Substitutions in a minibinder against an Ectobacillus histidine phosphatase family protein

The target was a histidine phosphatase family protein from Ectobacillus, and the sequence used may be one domain of it.

Target sequence: MKISLIKHGRKEMTSDFMNARQFRKWLVQYNKKNILPEKNIPNDTVEAIRSAKIVLSSTATSAIQTATLLTDSLSFVQNPIFDETDLPFVIKVPQWVKLKPSGWITMSRTLWMAGFSNHIESYAQATHRAKQATDLLIGYALCYDRVALVGHDYFNTMIAKELRKRGWSGPMLVSYDYWDTATYEFPKALEGRKQGFGLTAT

The starting design was a helical minibinder of 79 residues: MEELERRILRRFRRLVSDDPRVRRVAAAVAQQIFYPELSDDVFDAFVEVLKRYGGLSEETARQTVRLLKRIVREVLAEE

Predicted structure:
């Protein structure tokens, strides 16, 4: 069985320095952005979609657009369980501190993992959601053998960690680029059980 | 991954303050230092977290980020 985790397509990102308030405004707009045209979709990603018997996505605009393009507008299943984790507001940093968006994202993610989640999904809650998302993906893999998910940078890393804990073979996913895929495979000794569900596939 | 995280945090606890605020924030930093490579912007972001939420001085925060980076590199080199 194979599960492929695909990061959505590229969105325009500024390298301008900004303070925490400017970053908050920027992040709201960034989360709504359409994906950019891409000339060079990775071969592994194209193959993961071609071989997939079912394609899933989050409900984010970028993930839906990516899945639509990769499936050539064929059907795929959207589920909010695959949505990216939220980022908390950074409230203790003076307005003269300026960072690029990447710096603010790193700071916000770090605080969130440390338990600062004011009125958003906590790290512990997101960890539980990642376990549920992994259960769902494994359920699809039991039925369809080859599953592709078009999702998000951080939440896909949480799924990947959970898959590896459950004995799936694949990369230690900590970060990857737009359009990239990471593929997880269930050990060959256990694939026979899937085929033993009363079906013979050749 | 969980075992690598445990090894990093164990070494970190030996070398850094027992202050619960510092340990909680530094543990989160350590979990993020694995990947990607530590650019200047990411380094500065970790320093600001340690200062503002960990209560460290600028100098101590910078030393802490450098120490965490070294520990992560050492642990990964053992694999």

The site centred on a helical stretch of the target that included Thr106, Met107, Thr110, Leu111, Met113 and Ala114. Loops on either side supplied Lys92, Lys100 and Phe116, and a further patch included Lys161, Lys165 and Met172. The binder met this surface mainly with its second and third helices. All structures and outcomes here were computed, not measured by experiment.

The first step was Asp41Met, in the binder's third helix, where the aspartate lay against the target's Lys100. The variant's predicted affinity for the target decreased sharply, and it could not be placed reliably on the site. A carboxylate suits a neighbouring lysine, so replacing it with an uncharged, greasy side chain probably removed a useful attraction. The starting design remained the running best.

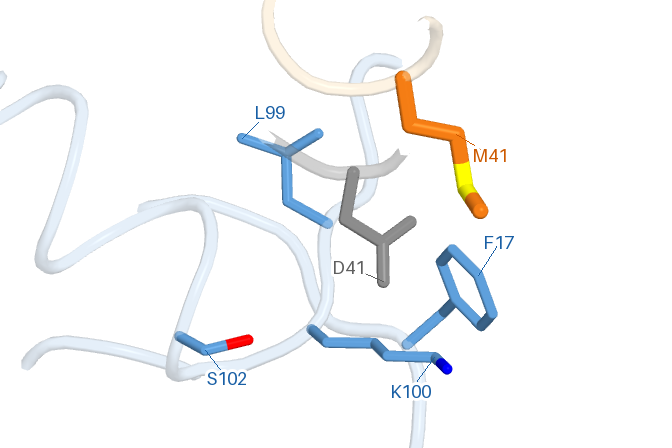
Asp41Met near the target's Leu99, Lys100 and Ser102, with the old side chain in gray, the new one in orange and target residues in blue. Each close-up shows one of several predicted models, with close polar atoms joined by dashes; only those that persist from model to model count as bonds in the text.

Tyr53Phe removed the hydroxyl from a third-helix residue that hydrogen-bonded to the backbone of the target's Lys92 and rested against Lys92, Leu111 and Phe116. Once it was made, the modelled interaction was about as strong as in the running best. Phenylalanine lost the hydrogen bond but kept those neighbours and added the target's Val90 and Val93, while the binder's Tyr35 lost contact with the target's Val174. The ring seemed to matter more than the hydroxyl, although the extra packing may have offset a loss. Tyrosine was retained.

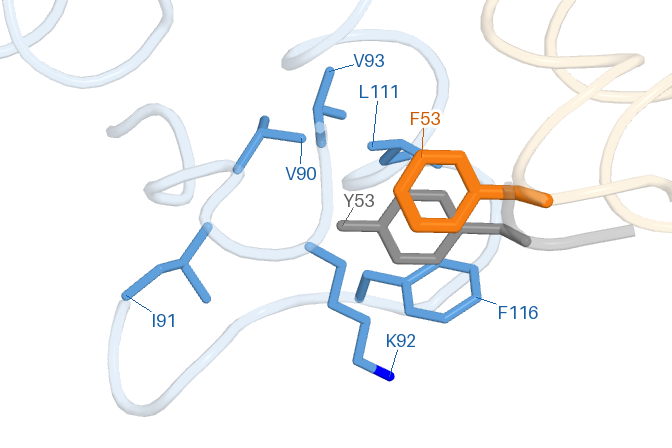
Tyr53Phe among the target's Val90, Ile91, Lys92, Val93, Leu111 and Phe116.

Arg24Trp changed a second-helix arginine that touched the target's Ala114 and hydrogen-bonded to its backbone. The variant's predicted binding was far weaker than that of the running best, and no dependable arrangement of the complex emerged. Arginine can reach a backbone carbonyl with a flexible chain and a tip rich in hydrogen-bond donors, which a rigid, bulky indole probably could not imitate.

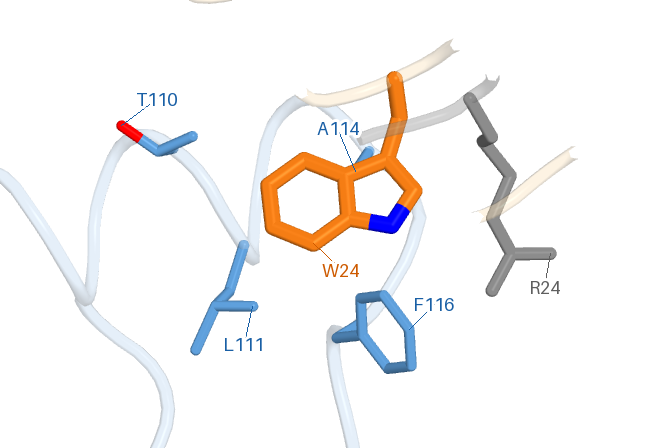
Arg24Trp, with the variant laid onto the earlier design's pose, beside the target's Thr110, Leu111, Ala114 and Phe116.

Arg24Ile put a shorter, branched hydrocarbon in place of the same arginine and its link to the target's Ala114. With it, the computed affinity fell steeply, and the binder's position was again uncertain. Since both a large and a smaller hydrophobic residue fared badly, the likely cause was the loss of arginine's reach, charge or hydrogen bonding, more than bulk alone. Arg24 stayed.

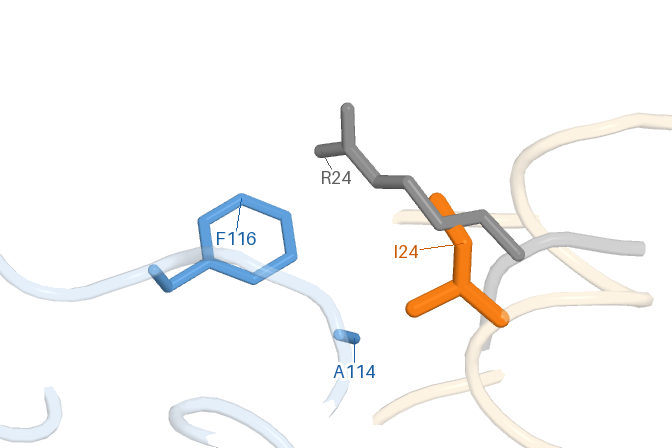
Arg24Ile, with the variant laid onto the earlier design's pose, beside the target's Ala114 and Phe116.

Glu48Arg reversed the charge of a third-helix residue lying against the target's Val97 and Met107. It appeared to leave the predicted affinity much lower, with no trustworthy model of the bound state. The glutamate had shown no salt bridge, so its contacts did not explain the size of the drop. A positive charge may have been unwelcome near the target's lysine-bearing loop, and the substitution was dropped.

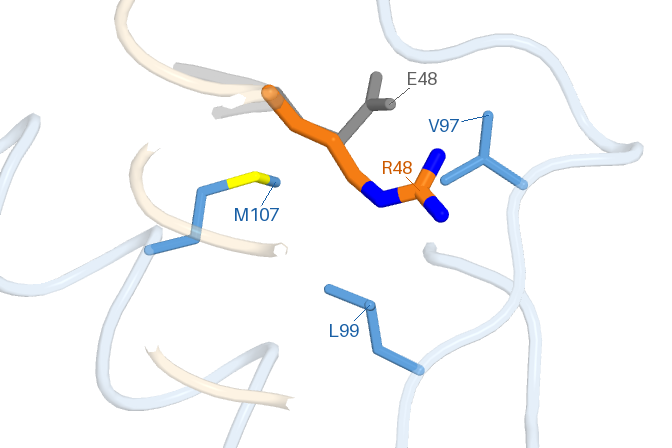
Glu48Arg next to the target's Val97, Leu99 and Met107.

Pro36Arg fell in the loop after the binder's second helix, where the proline only grazed the target's Ser175. The variant's predicted affinity increased. The arginine made no lasting contact with the target, so no direct interaction accounted for the gain. Removing proline's constraint on the backbone may have let the neighbouring helices settle more favorably. This design became the running best, and the following steps were built on it.

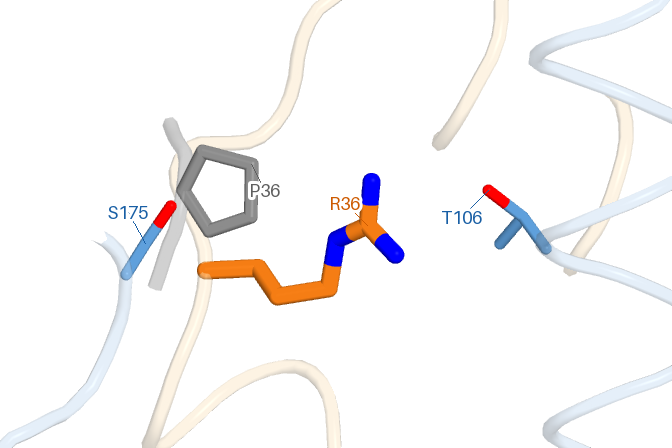
Pro36Arg with the target's Thr106 and Ser175.

Val42Glu replaced a small third-helix side chain that sat against the target's Thr106. Once it was made, the modelled interaction was undermined. The glutamate kept the contact and added a hydrogen bond to Thr106. Elsewhere, the binder's Tyr35 gained the target's Thr157, and its Arg52 lost the target's Val93. The new bond evidently did not pay for the change, perhaps because a longer side chain fitted poorly and its charge was partly shielded from water. Valine was kept.

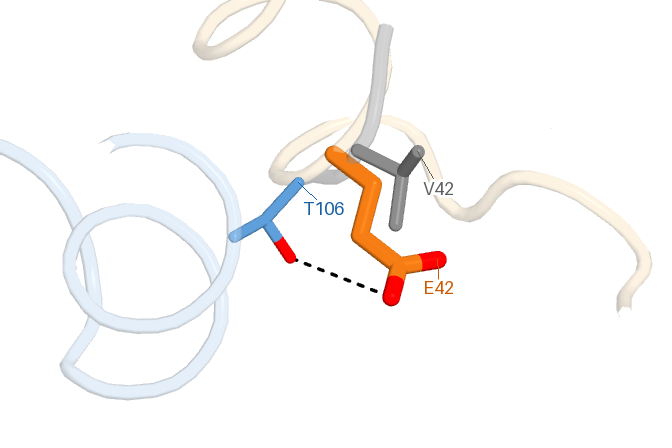
Val42Glu beside the target's Thr106.

Gln32Leu altered a second-helix glutamine that hydrogen-bonded to the target's Thr110 and touched Met113. The variant's computed binding was on par with that of the running best. Leucine gave up the hydrogen bond and lay against the target's Arg109, Thr110 and Met113. Nonpolar contact apparently made up for the polar one, but with no clear gain the substitution was not carried forward.

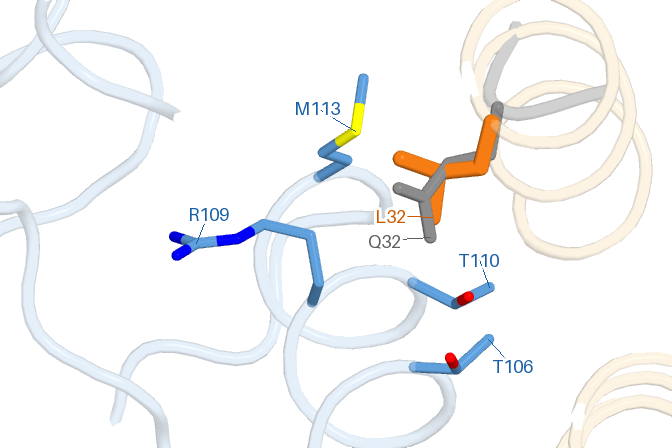
Gln32Leu against the target's Thr106, Arg109, Thr110 and Met113.

Val42Leu lengthened the binder's valine at the target's Thr106 while keeping it hydrophobic. With this substitution, the predicted affinity fell a long way. Leucine still touched Thr106, but the binder's Asp41 lost a hydrogen bond to the target's Ser102, and its Ala45 lost contact with Gly103 and Thr106. Taken with the glutamate result, this suggested a tight space in which a longer side chain, polar or not, disturbed the seating of the third helix. Valine again stayed.

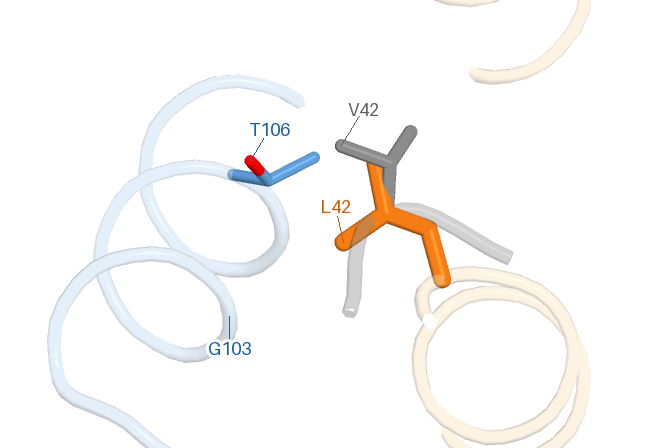
Val42Leu near the target's Gly103 and Thr106.

Tyr53Thr shrank the binder's tyrosine, which in the running best hydrogen-bonded to the backbone of the target's Ile91 and Lys92 and nestled against Lys92, Leu111 and Phe116. It seemed to leave the modelled affinity lower. Threonine only brushed Leu111, while the binder's Ala28 lost the target's Ala114 and its Tyr35 gained Thr157. Because phenylalanine had been tolerated, the probable cost was the space left empty by the ring. The running best was unchanged.

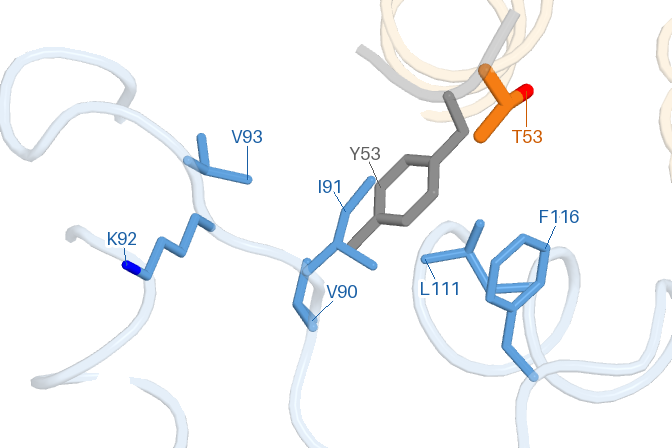
Tyr53Thr among the target's Val90, Ile91, Lys92, Val93, Leu111 and Phe116.

Glu2Gln neutralized a first-helix residue that formed a salt bridge with the target's Lys165. The variant's predicted affinity was about maintained. Glutamine made only glancing contact with the target's Lys161 and Lys165. The salt bridge thus appeared to contribute little, as is common for charge pairs at the watery rim of an interface. The glutamate was retained.

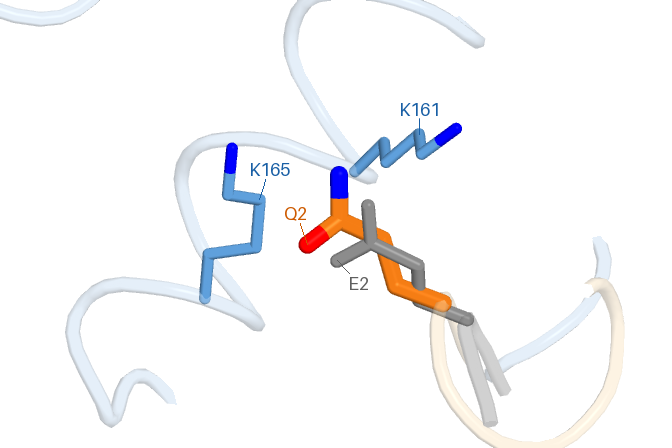
Glu2Gln near the target's Lys161 and Lys165.

Phe46Asn exchanged a third-helix ring resting on the target's Thr106 for a small polar amide. Once it was made, the computed interaction weakened. Asparagine scarcely reached the target's Thr106 and Thr110, and the binder's Ala45 lost contact with Met107. The ring had probably both covered the threonine and supported the binder's own helical packing, so it was kept.

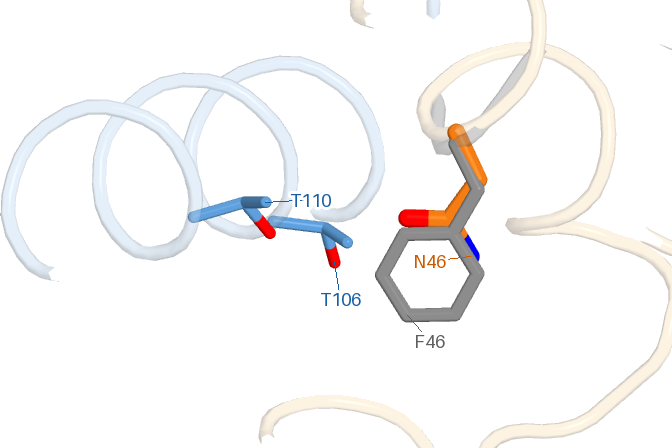
Phe46Asn beside the target's Thr106 and Thr110.

Val49Trp enlarged a third-helix residue seated among the target's Met107, Thr110 and Leu111. The variant's predicted binding was weaker than that of the running best. Tryptophan touched the target's Val93, Met107, Leu111 and Phe116, and the binder shifted. Its Asp41, Val42 and Phe46 gained contacts with the target's Leu99, Gly103 and Met107, respectively. However, the salt bridge from binder Glu5 to target Lys161 was lost, as were Gln32's contact with Met113 and Asp41's hydrogen bond to Ser102. The indole probably found room only by displacing the binder, and it was not adopted.

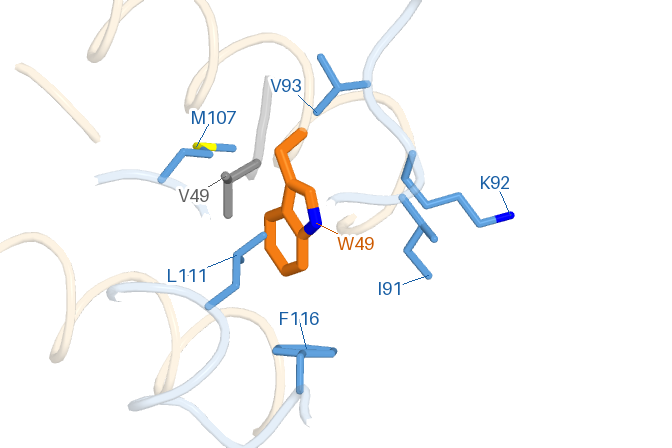
Val49Trp, with the old binder laid onto the new pose, among the target's Ile91, Lys92, Val93, Met107, Leu111 and Phe116.

Tyr53Glu put a carboxylate where the binder's ring had met the target's Lys92, Leu111 and Phe116 and its hydroxyl had bonded to the loop backbone. With it, the predicted affinity dropped sharply, and no convincing complex was obtained. Glutamate likely combined the loss of ring packing seen with threonine and the cost of a charge in a largely nonpolar recess. The nearby lysine did not appear to compensate, and tyrosine stayed.

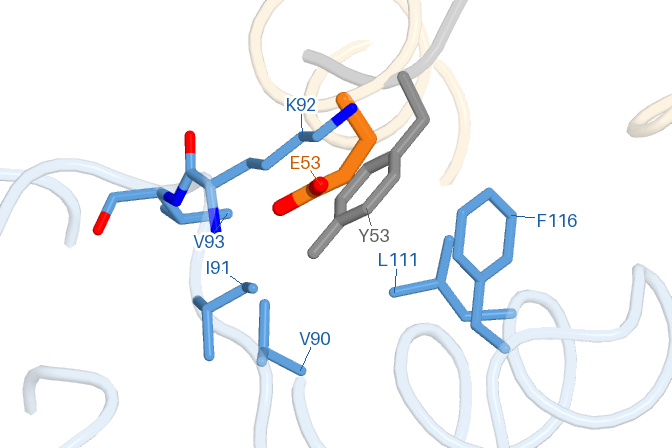
Tyr53Glu, with the variant laid onto the earlier design's pose, among the target's Val90, Ile91, Lys92, Val93, Leu111 and Phe116.

Val29Ile added a methylene to a second-helix residue that only skimmed the target's Thr110. It appeared to leave the predicted affinity higher. Isoleucine touched Thr110 just as lightly, and the binder's Tyr53 lost its hydrogen bond to the backbone of the target's Ile91, so the contacts did not explain the gain. Better packing within the binder was one possibility. This variant became the running best.

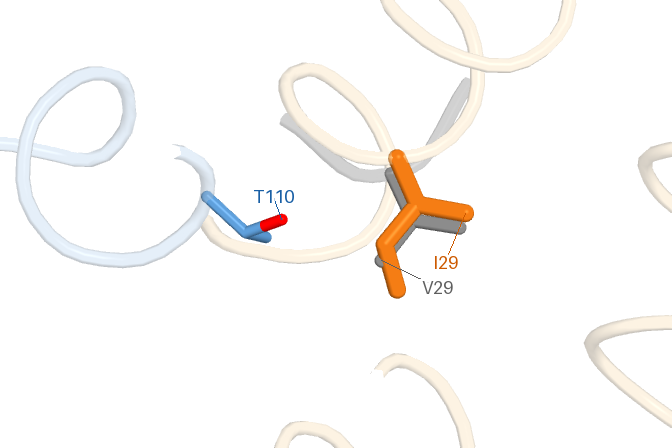
Val29Ile beside the target's Thr110.

The best design overall carried Pro36Arg and Val29Ile. Its interface was modelled with confidence, and it was predicted to bind far better than the starting design.

Final sequence: MEELERRILRRFRRLVSDDPRVRRVAAAIAQQIFYRELSDDVFDAFVEVLKRYGGLSEETARQTVRLLKRIVREVLAEE

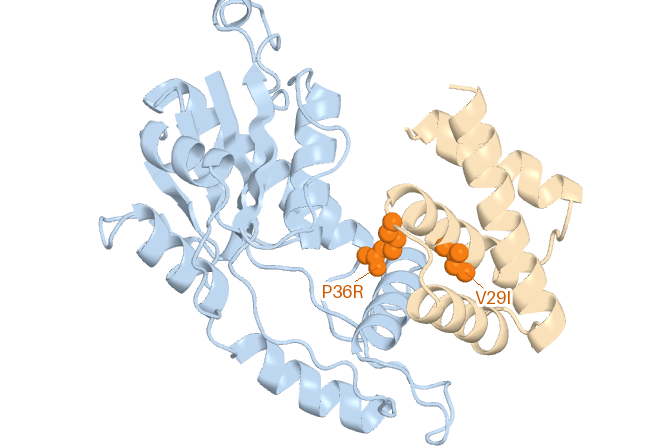
The final complex, with the target in pale blue, the binder in pale orange and the side chains that differ from the start as orange spheres.

For this target, the predictions favored an interface carried by the binder's third helix and supported by its second. They favored an aromatic ring at binder position 53, against the target's Lys92, Leu111 and Phe116, with the hydroxyl optional. They also favored phenylalanine at 46 over the target's Thr106, and compact valines at 42 and 49, facing Thr106 and Met107. Among the binder's charged residues, the preferred choices were Arg24 reaching the backbone of the target's Ala114, Asp41 beside the target's Lys100 and Ser102, and Glu48 by its Met107. Binder position 32 accepted glutamine or leucine, and position 2 did not need its charge.

The predictions argued against longer or bulkier residues at binder positions 42 and 49, small polar or acidic replacements for the rings at 46 and 53, hydrophobic residues at 24 and 41, and arginine at 48. Extra contacts alone did not ensure stronger predicted binding. Both computed gains, arginine at 36 and isoleucine at 29, came where the binder hardly touched the target, so the predictions favored keeping the close contacts intact and varying the residues around them.